Sequence edits in a minibinder modelled against dihydrodipicolinate synthase

The target is dihydrodipicolinate synthase from Actinomycetes.

Target sequence: MAAAGLPVMVQDAPASTGVTLPAPLVVELSKLDGVESAKVETQPTAPKVGAVIDATAGEFPVLGGQNALFVLEEYARGAVGTMPASEFPDLLAPVLRSYLAGAHAEARAAFNRLLPLIRFGLQPGIAWSIHKYVLQRRGVIASATVRAPAVDADAATLAALDLILSDLSL

Starting binder sequence: GLVGIFKKGDLVIAIFMDDDELKVMILRPKRFKSERLREKLEKILDKHEEEFKELDETDKEINNKYEKIIEKIMN

In silico complex, binder last:
Amino acid sequence: MAAAGLPVMVQDAPASTGVTLPAPLVVELSKLDGVESAKVETQPTAPKVGAVIDATAGEFPVLGGQNALFVLEEYARGAVGTMPASEFPDLLAPVLRSYLAGAHAEARAAFNRLLPLIRFGLQPGIAWSIHKYVLQRRGVIASATVRAPAVDADAATLAALDLILSDLSL
Amino acid sequence: GLVGIFKKGDLVIAIFMDDDELKVMILRPKRFKSERLREKLEKILDKHEEEFKELDETDKEINNKYEKIIEKIMN
Repeated sequence: MAAAGLPVMVQDAPASTGVTLPAPLVVELSKLDGVESAKVETQPTAPKVGAVIDATAGEFPVLGGQNALFVLEEYARGAVGTMPASEFPDLLAPVLRSYLAGAHAEARAAFNRLLPLIRFGLQPGIAWSIHKYVLQRRGVIASATVRAPAVDADAATLAALDLILSDLSL
Repeated sequence: GLVGIFKKGDLVIAIFMDDDELKVMILRPKRFKSERLREKLEKILDKHEEEFKELDETDKEINNKYEKIIEKIMN
């Protein structure tokens, strides 16, 4: 467990847990001592982000996930952050900076350029392989192999990913 | 554990290892209504260099790689 000092987070992650935490349950959990934030990953995520924020009068921080697929819509509802895959924070940060500065058209355009990579990394079963491949390509890690239940992406998938990365100059 | 934390303008980018998976969190501290949570984040930012001296060599290398990647957006 990380001793990072970051806010303690309830995760609404049905893909990982097999259950969805309804917004009223997230609100009740926010009242527990030691629970400091929530990560919302049940689609449609932006309405749920909004529901939790409204119900807690904005006092309970909510983050999005899902590889930042709906990050702009989540931020419009009051999300304080996002947890995308680890391989493109440098491409996503300018999008969020533009959005937060009020340059919404610029933010949308930059997001749309990143979107092919974002959605590519959301494929069930091979998402982790895709993320590790990009991390390896960028020199962050030495090996892109994954453990079960994740499956290695096949050669045709990686060829398609190479084109996406080329378009992003990665 | 926390591998790196980088401040770029009003954004904070935190890199951490959880269950052998690298994860990223991008936050804007000013969007937190709770002053307690904002102060907690500021303390983490103030102390991060001390905590990163204790990273093992693999985590230090990962920190260095993200520093170079993230540095480019602030030229």

All structures and binding effects described here are predicted by computation and have not been measured in a laboratory.

1. The first mutant changes binder leucine 37 to arginine and lysine 65 to asparagine. Leu37, in the first helix, lies against target Glu36 and Pro61; Lys65, in the second, touches target Gly139 and Val140. The mutant is predicted to bind better and becomes the baseline. Arg37 forms a salt bridge with Glu36 and hydrogen bonds to the target backbone at Ser30 and Val35, while Asn65 bonds to the Gly139 and Val140 backbone. Either edit may help by satisfying exposed polar groups.

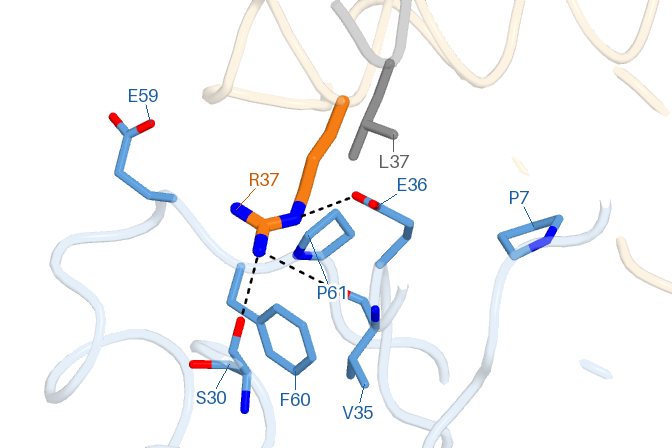
Leucine 37 to arginine near target Ser30, Val35, Glu36 and Pro61, with the old side chain gray, the new one orange and target residues blue. Only one of the repeated predictions is pictured each time, with dashes for its possible hydrogen bonds; the discussion ignores those that don't recur across predictions.

2. Valine 24 to alanine is paired with arginine 37 to methionine. Val24, in the binder's third strand, rests on target Pro84, Ser86 and Pro89, and Arg37 holds the polar contacts just described. Computed binding goes down, so the baseline stays. Ala24 keeps valine's partners, but Met37 only packs against target Pro7 and Glu36. Losing the salt bridge and hydrogen bonds is the likelier cause.

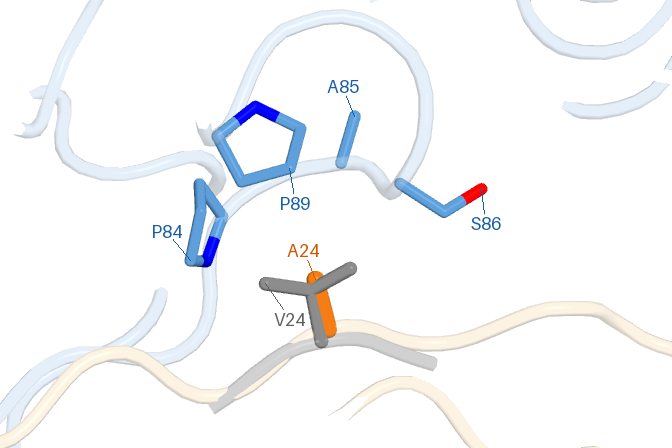
Valine 24 to alanine beside target Pro84, Ser86 and Pro89.

3. This mutant changes glutamate 21 to glutamine, lysine 23 to glutamate and lysine 40 to arginine. Glu21 touches target Trp128, Lys23 grazes target Ser86, and Lys40, in the first helix, pairs with target Glu36. Predicted binding is essentially unchanged, and the edits are dropped. Gln21 and Arg40 preserve the old contacts, and Glu23 finds no firm partner.

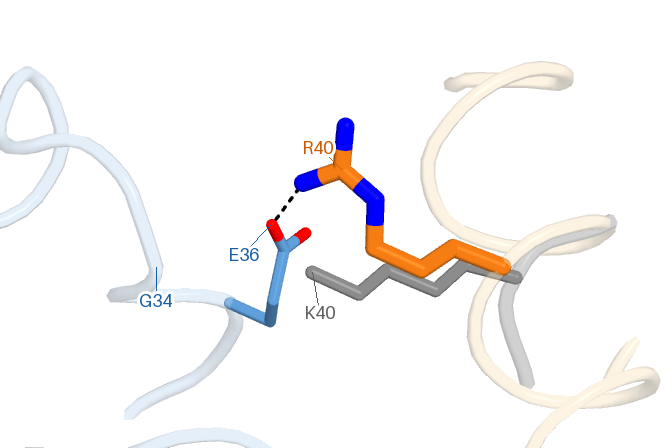
Lysine 40 to arginine near target Gly34 and Glu36.

4. Leucine 22 to phenylalanine accompanies lysine 23 to glutamate, both in the third strand. Leu22 touches target Leu135 and hydrogen bonds through its backbone to target Ser86, which Lys23 only brushes. The pair is predicted to boost binding and joins the baseline. Phe22 also reaches target Lys132, Glu23 forms a salt bridge with target Lys39, and the strand gains backbone bonds to target Pro84 and Ser86. Since Glu23 made no such bridge in mutant 3, the larger ring may seat the strand so that it can form.

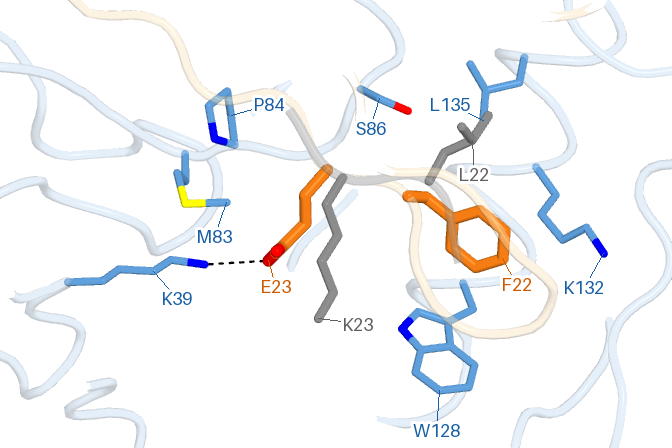
Leucine 22 to phenylalanine and lysine 23 to glutamate among target Lys39, Ser86, Lys132 and Leu135.

5. The next edits are glutamate 23 to isoleucine and lysine 40 to arginine, at residues paired with target Lys39 and Glu36, respectively. The mutant is predicted to bind far worse and is discarded. Arg40 keeps its salt bridge, whereas Ile23 only packs on target Met83. Arg40 was tolerated in mutant 3, so the likely cost is leaving Lys39 without an acidic partner.

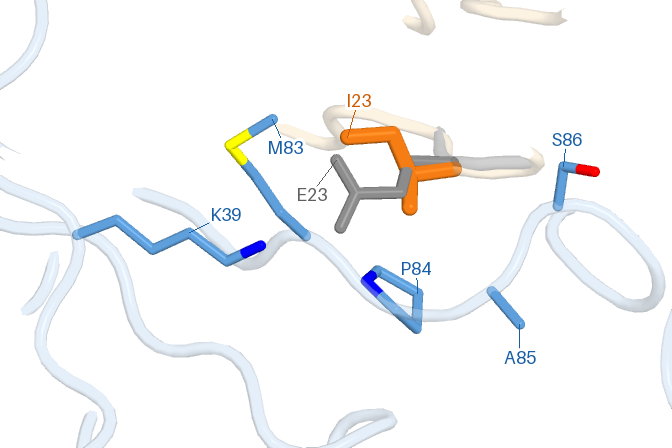
Glutamate 23 to isoleucine near target Lys39 and Met83.

6. Leucine 2 to aspartate, aspartate 20 to threonine and valine 24 to leucine are combined. Leu2, in the first strand, hardly reaches target Leu6; the loop residue Asp20 touches target Trp128; and Val24 lies on target Pro84 and Ser86. The combination is expected to hurt binding and is not kept. Asp2 and Thr20 make no firm contact. Leu24 reaches target Pro89 while binder Ile26 loses it, which may indicate crowding, but no edit is isolated.

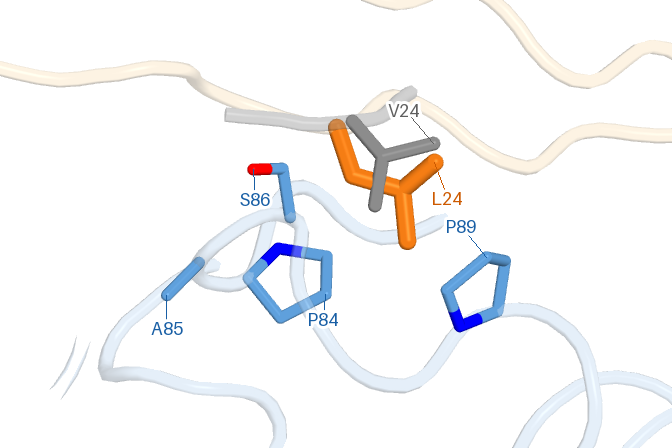
Valine 24 to leucine beside target Pro84, Ser86 and Pro89.

7. This mutant carries isoleucine 26 to alanine and isoleucine 69 to valine. Ile26, in the third strand, packs against target Pro89 and Leu92; Ile69, in the second helix, meets target Asp90, Arg138 and Val140. Computed binding falls sharply, and the baseline stands. Ala26 keeps its backbone bond to target Thr82 but loses the packing, and Val69 retains only Asp90. Both shorter side chains probably leave gaps in the interface.

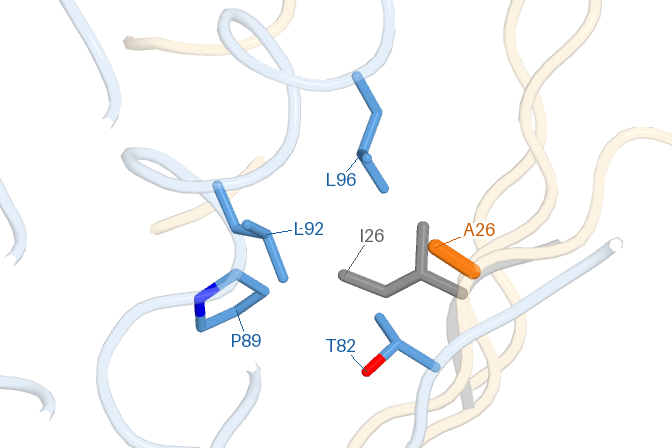
Isoleucine 26 to alanine near target Thr82, Pro89, Leu92 and Leu96.

8. Valine 24 to isoleucine comes with tyrosine 66 to leucine. Val24 touches target Pro84 and Ser86. Tyr66, in the second helix, hydrogen bonds to Ser86 and packs against target Leu135 and Val140. The edits are predicted to impair binding severely and are dropped. Ile24 adds contact with target Pro89, while Leu66 loses Leu135 and the hydrogen bonds. The missing ring and hydroxyl are plausible causes, although extra bulk at position 24 may contribute.

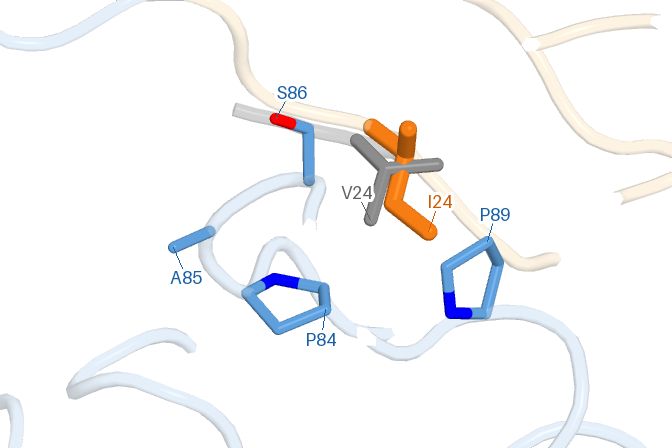
Valine 24 to isoleucine beside target Pro84, Ser86 and Pro89.

9. The edits here are valine 24 to alanine, arginine 28 to histidine and isoleucine 69 to methionine. Val24 rests on target Pro84 and Ser86, the loop residue Arg28 on target Leu100, and Ile69 on target Asp90, Arg138 and Val140. Computed binding goes up, and this mutant becomes the baseline. His28 hydrogen bonds to target Tyr75, packs against Tyr75, Leu96 and Leu100, and makes a backbone bond with target Val80. Met69 shifts toward target Glu87 and Pro89, and Ala24 keeps its backbone bond to Pro84. Histidine's compact, polar ring may suit its largely hydrophobic surroundings, though the edits share the credit.

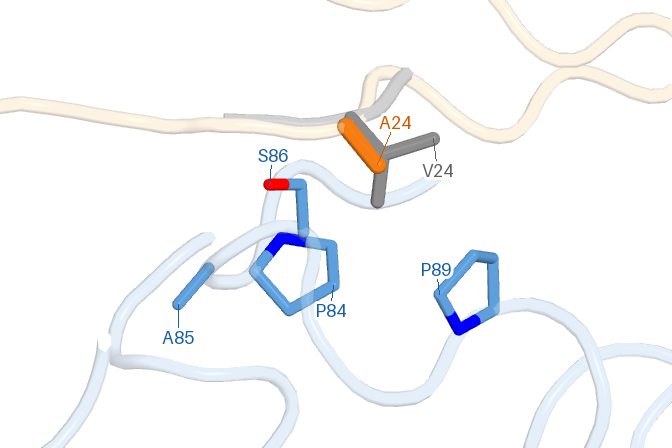
Valine 24 to alanine beside target Pro84, Ser86 and Pro89.

10. Isoleucine 15 to phenylalanine is tested with lysine 43 to arginine. Ile15, in the second strand, skims target Ser86, and Lys43, in the first helix, has no lasting target contact. The mutant is predicted to bind about as well as the baseline, which is retained. Phe15 packs on target Ser86 and Pro89 to no evident benefit, and Arg43 stays unengaged.

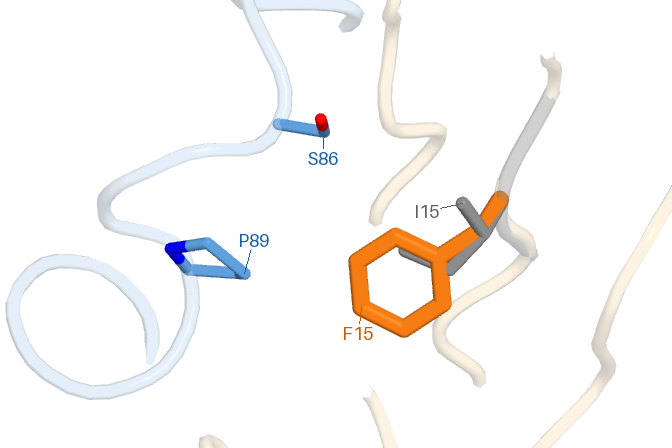
Isoleucine 15 to phenylalanine near target Ser86 and Pro89.

11. Three loop edits follow: aspartate 20 to glycine, histidine 28 to asparagine and serine 34 to threonine. Asp20 now pairs with target Lys132 and touches target Trp128, Val146 and Arg147. His28 sits against target Tyr75, Leu96 and Leu100, and Ser34 grazes target Glu59. The set is predicted to diminish binding and is discarded. Gly20 loses nearly all contact, Asn28 keeps its hydrogen bonds but loses Leu96, and Thr34 remains marginal. Binder Phe22 also loses its bonds to target Ser86. Any of these losses could contribute.

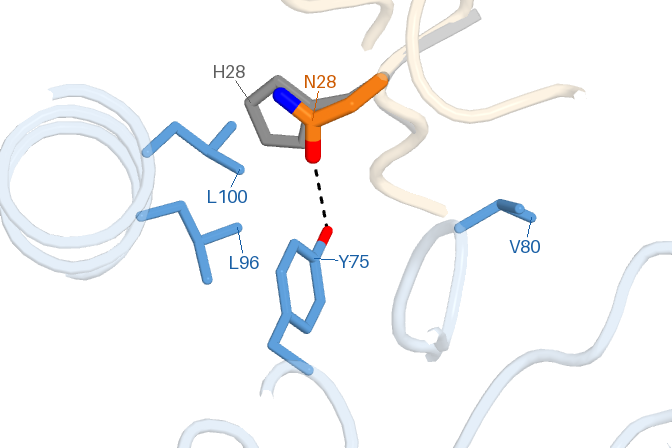
Histidine 28 to asparagine among target Tyr75, Val80, Leu96 and Leu100.

12. This mutant changes glutamate 21 to glutamine, arginine 36 to lysine and lysine 40 to arginine. Glu21 touches target Trp128, while binder Arg36 and Lys40 both pair with target Glu36. Computed binding holds level, and the baseline is unchanged. Gln21 and Arg40 keep their contacts, but Lys36 disengages. Its salt bridge is probably dispensable with other basic residues around Glu36.

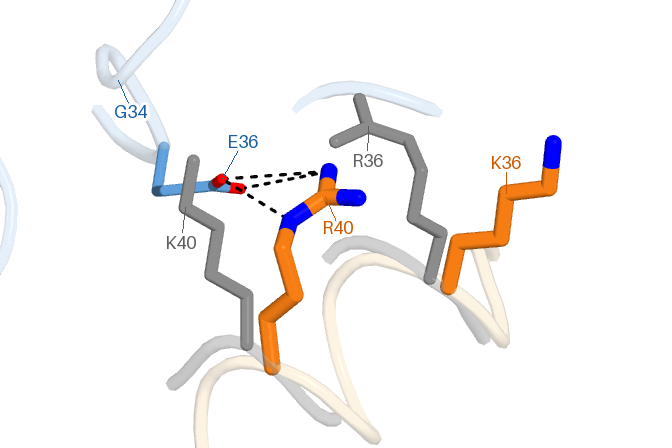
Arginine 36 to lysine and lysine 40 to arginine near target Gly34 and Glu36.

13. Alanine 24 to valine, asparagine 65 to lysine and methionine 69 to isoleucine restore starting residues. Ala24 touches target Ser86, Asn65 bonds to target Gly139 and Val140, and Met69 meets target Glu87, Pro89 and Arg138. No clear change in binding is predicted, so the baseline stays. Val24 packs more broadly, Lys65 loses the hydrogen bonds, and Ile69 touches only target Asp90. Unless these effects cancel, the gains in mutants 1 and 9 probably owe most to Arg37 and His28.

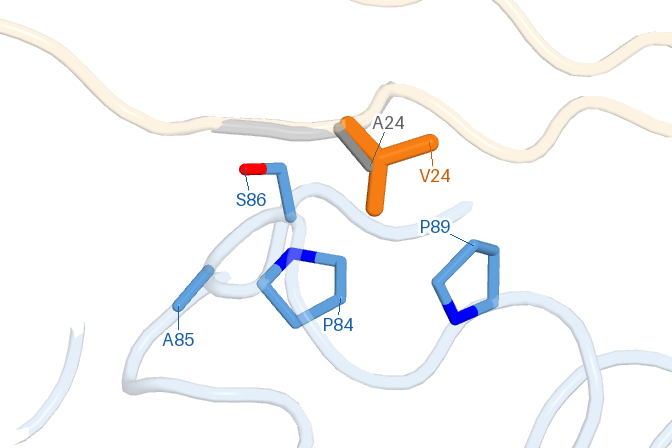
Alanine 24 to valine beside target Pro84, Ser86 and Pro89.

14. Leucine 11 to phenylalanine, arginine 31 to alanine and methionine 69 to phenylalanine are made together. Leu11, in the second strand, touches target Ala93, and Met69 lies on target Glu87, Pro89 and Arg138. The loop residue Arg31 bonds to the target backbone at Tyr75 and Ala79 and packs on Tyr75, Val80 and Leu100. The mutant is predicted to bind worse and is set aside. Phe11 adds target Arg97, Phe69 moves to target Asp90, Arg138 and Val140, and Ala31 keeps only Val80. Losing arginine's reach and hydrogen bonds is a likely cause, though the new rings may also fit poorly.

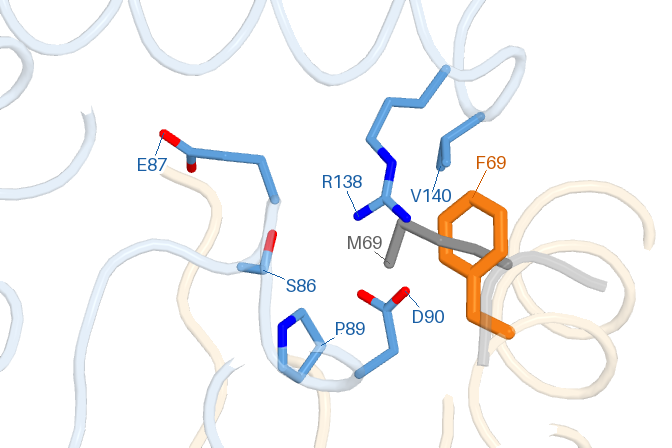
Methionine 69 to phenylalanine among target Glu87, Pro89, Asp90, Arg138 and Val140.

15. Isoleucine 15 to phenylalanine is paired with aspartate 20 to glycine. Ile15 lies just within reach of target Ser86, and Asp20 forms a salt bridge with target Lys132. The edits are expected neither to help nor to hurt binding, and are not adopted. Phe15 again meets target Ser86 and Pro89, and Gly20 loses the bridge. Asp20 thus appears expendable, making Asn28 a stronger suspect in mutant 11.

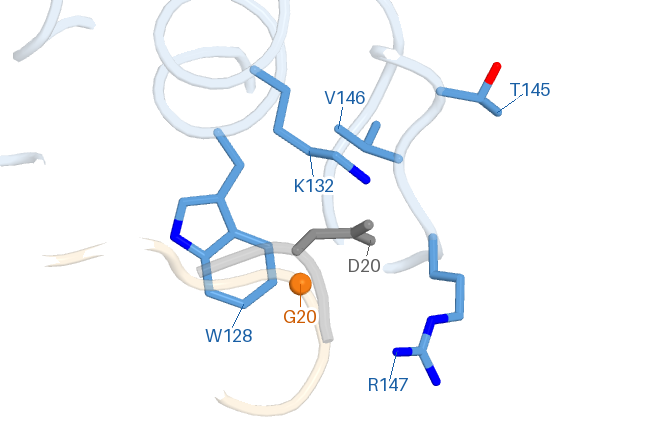
Aspartate 20 to glycine near target Trp128, Lys132, Val146 and Arg147.

16. The edits are methionine 25 to glutamine, asparagine 65 to histidine and isoleucine 73 to leucine. Met25, in the third strand, packs on target Leu6, Met9, Leu63 and Met83. Asn65 bonds to target Gly139 and Val140, and Ile73, in the second helix, touches target Asp90 and Pro94. Predicted binding is about the same, and the baseline is kept. Gln25 preserves most packing and bonds to the Leu6 backbone, His65 still bonds to Gly139, and Leu73 trades Asp90 for target Ala93. These exchanges probably balance out.

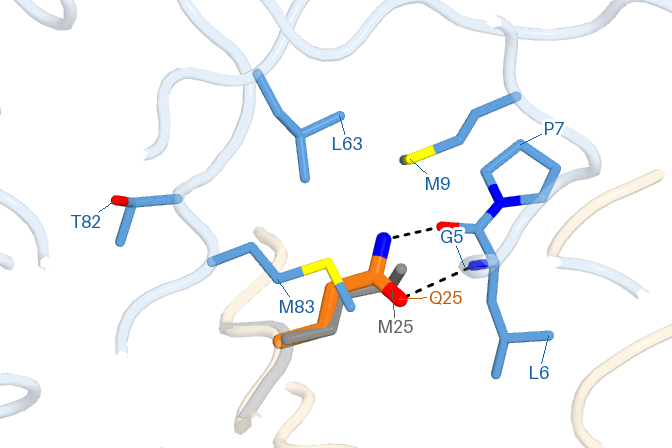
Methionine 25 to glutamine among target Leu6, Met9, Leu63 and Met83.

The best design is mutant 9, which is predicted to bind far better than the start, with a confidently modelled interface. It carries the new residues Phe22, Glu23, Ala24, His28, Arg37, Asn65 and Met69.

Final binder sequence: GLVGIFKKGDLVIAIFMDDDEFEAMILHPKRFKSERRREKLEKILDKHEEEFKELDETDKEINNNYEKMIEKIMN

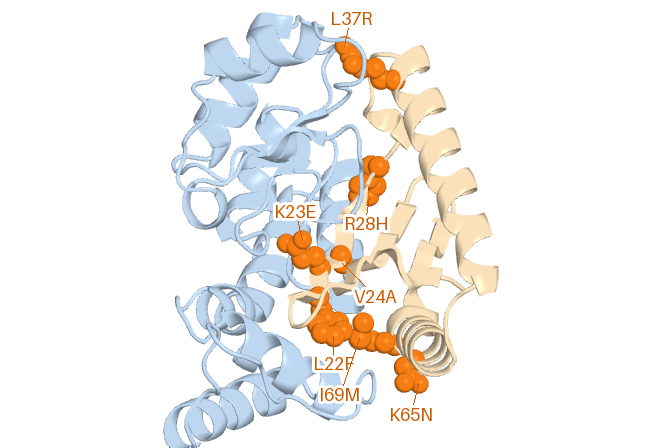
The final complex, with the target pale blue, the binder pale orange and side chains that differ from the start as orange spheres.

The predictions favor a binder strand that pairs with the target backbone from Val80 to Ser86. Along it, they favor an aromatic residue at 22 against target Lys132 and Leu135, an acid at 23 facing target Lys39, alanine or valine at 24, and a substantial hydrophobic side chain at 26 against target Pro89 and Leu92. On the flanks, they favor His28 and Arg31 around target Tyr75, Arg37 at target Glu36 and the nearby backbone, and Tyr66 at target Ser86. Binder positions 15, 20, 21, 36, 40, 43 and 65 appear tolerant of the replacements tried. Although every mutant combines edits, the predictions argue against hydrophobic replacements at 23 and 37, smaller side chains at 26, 31 and 66, and anything larger than valine at 24.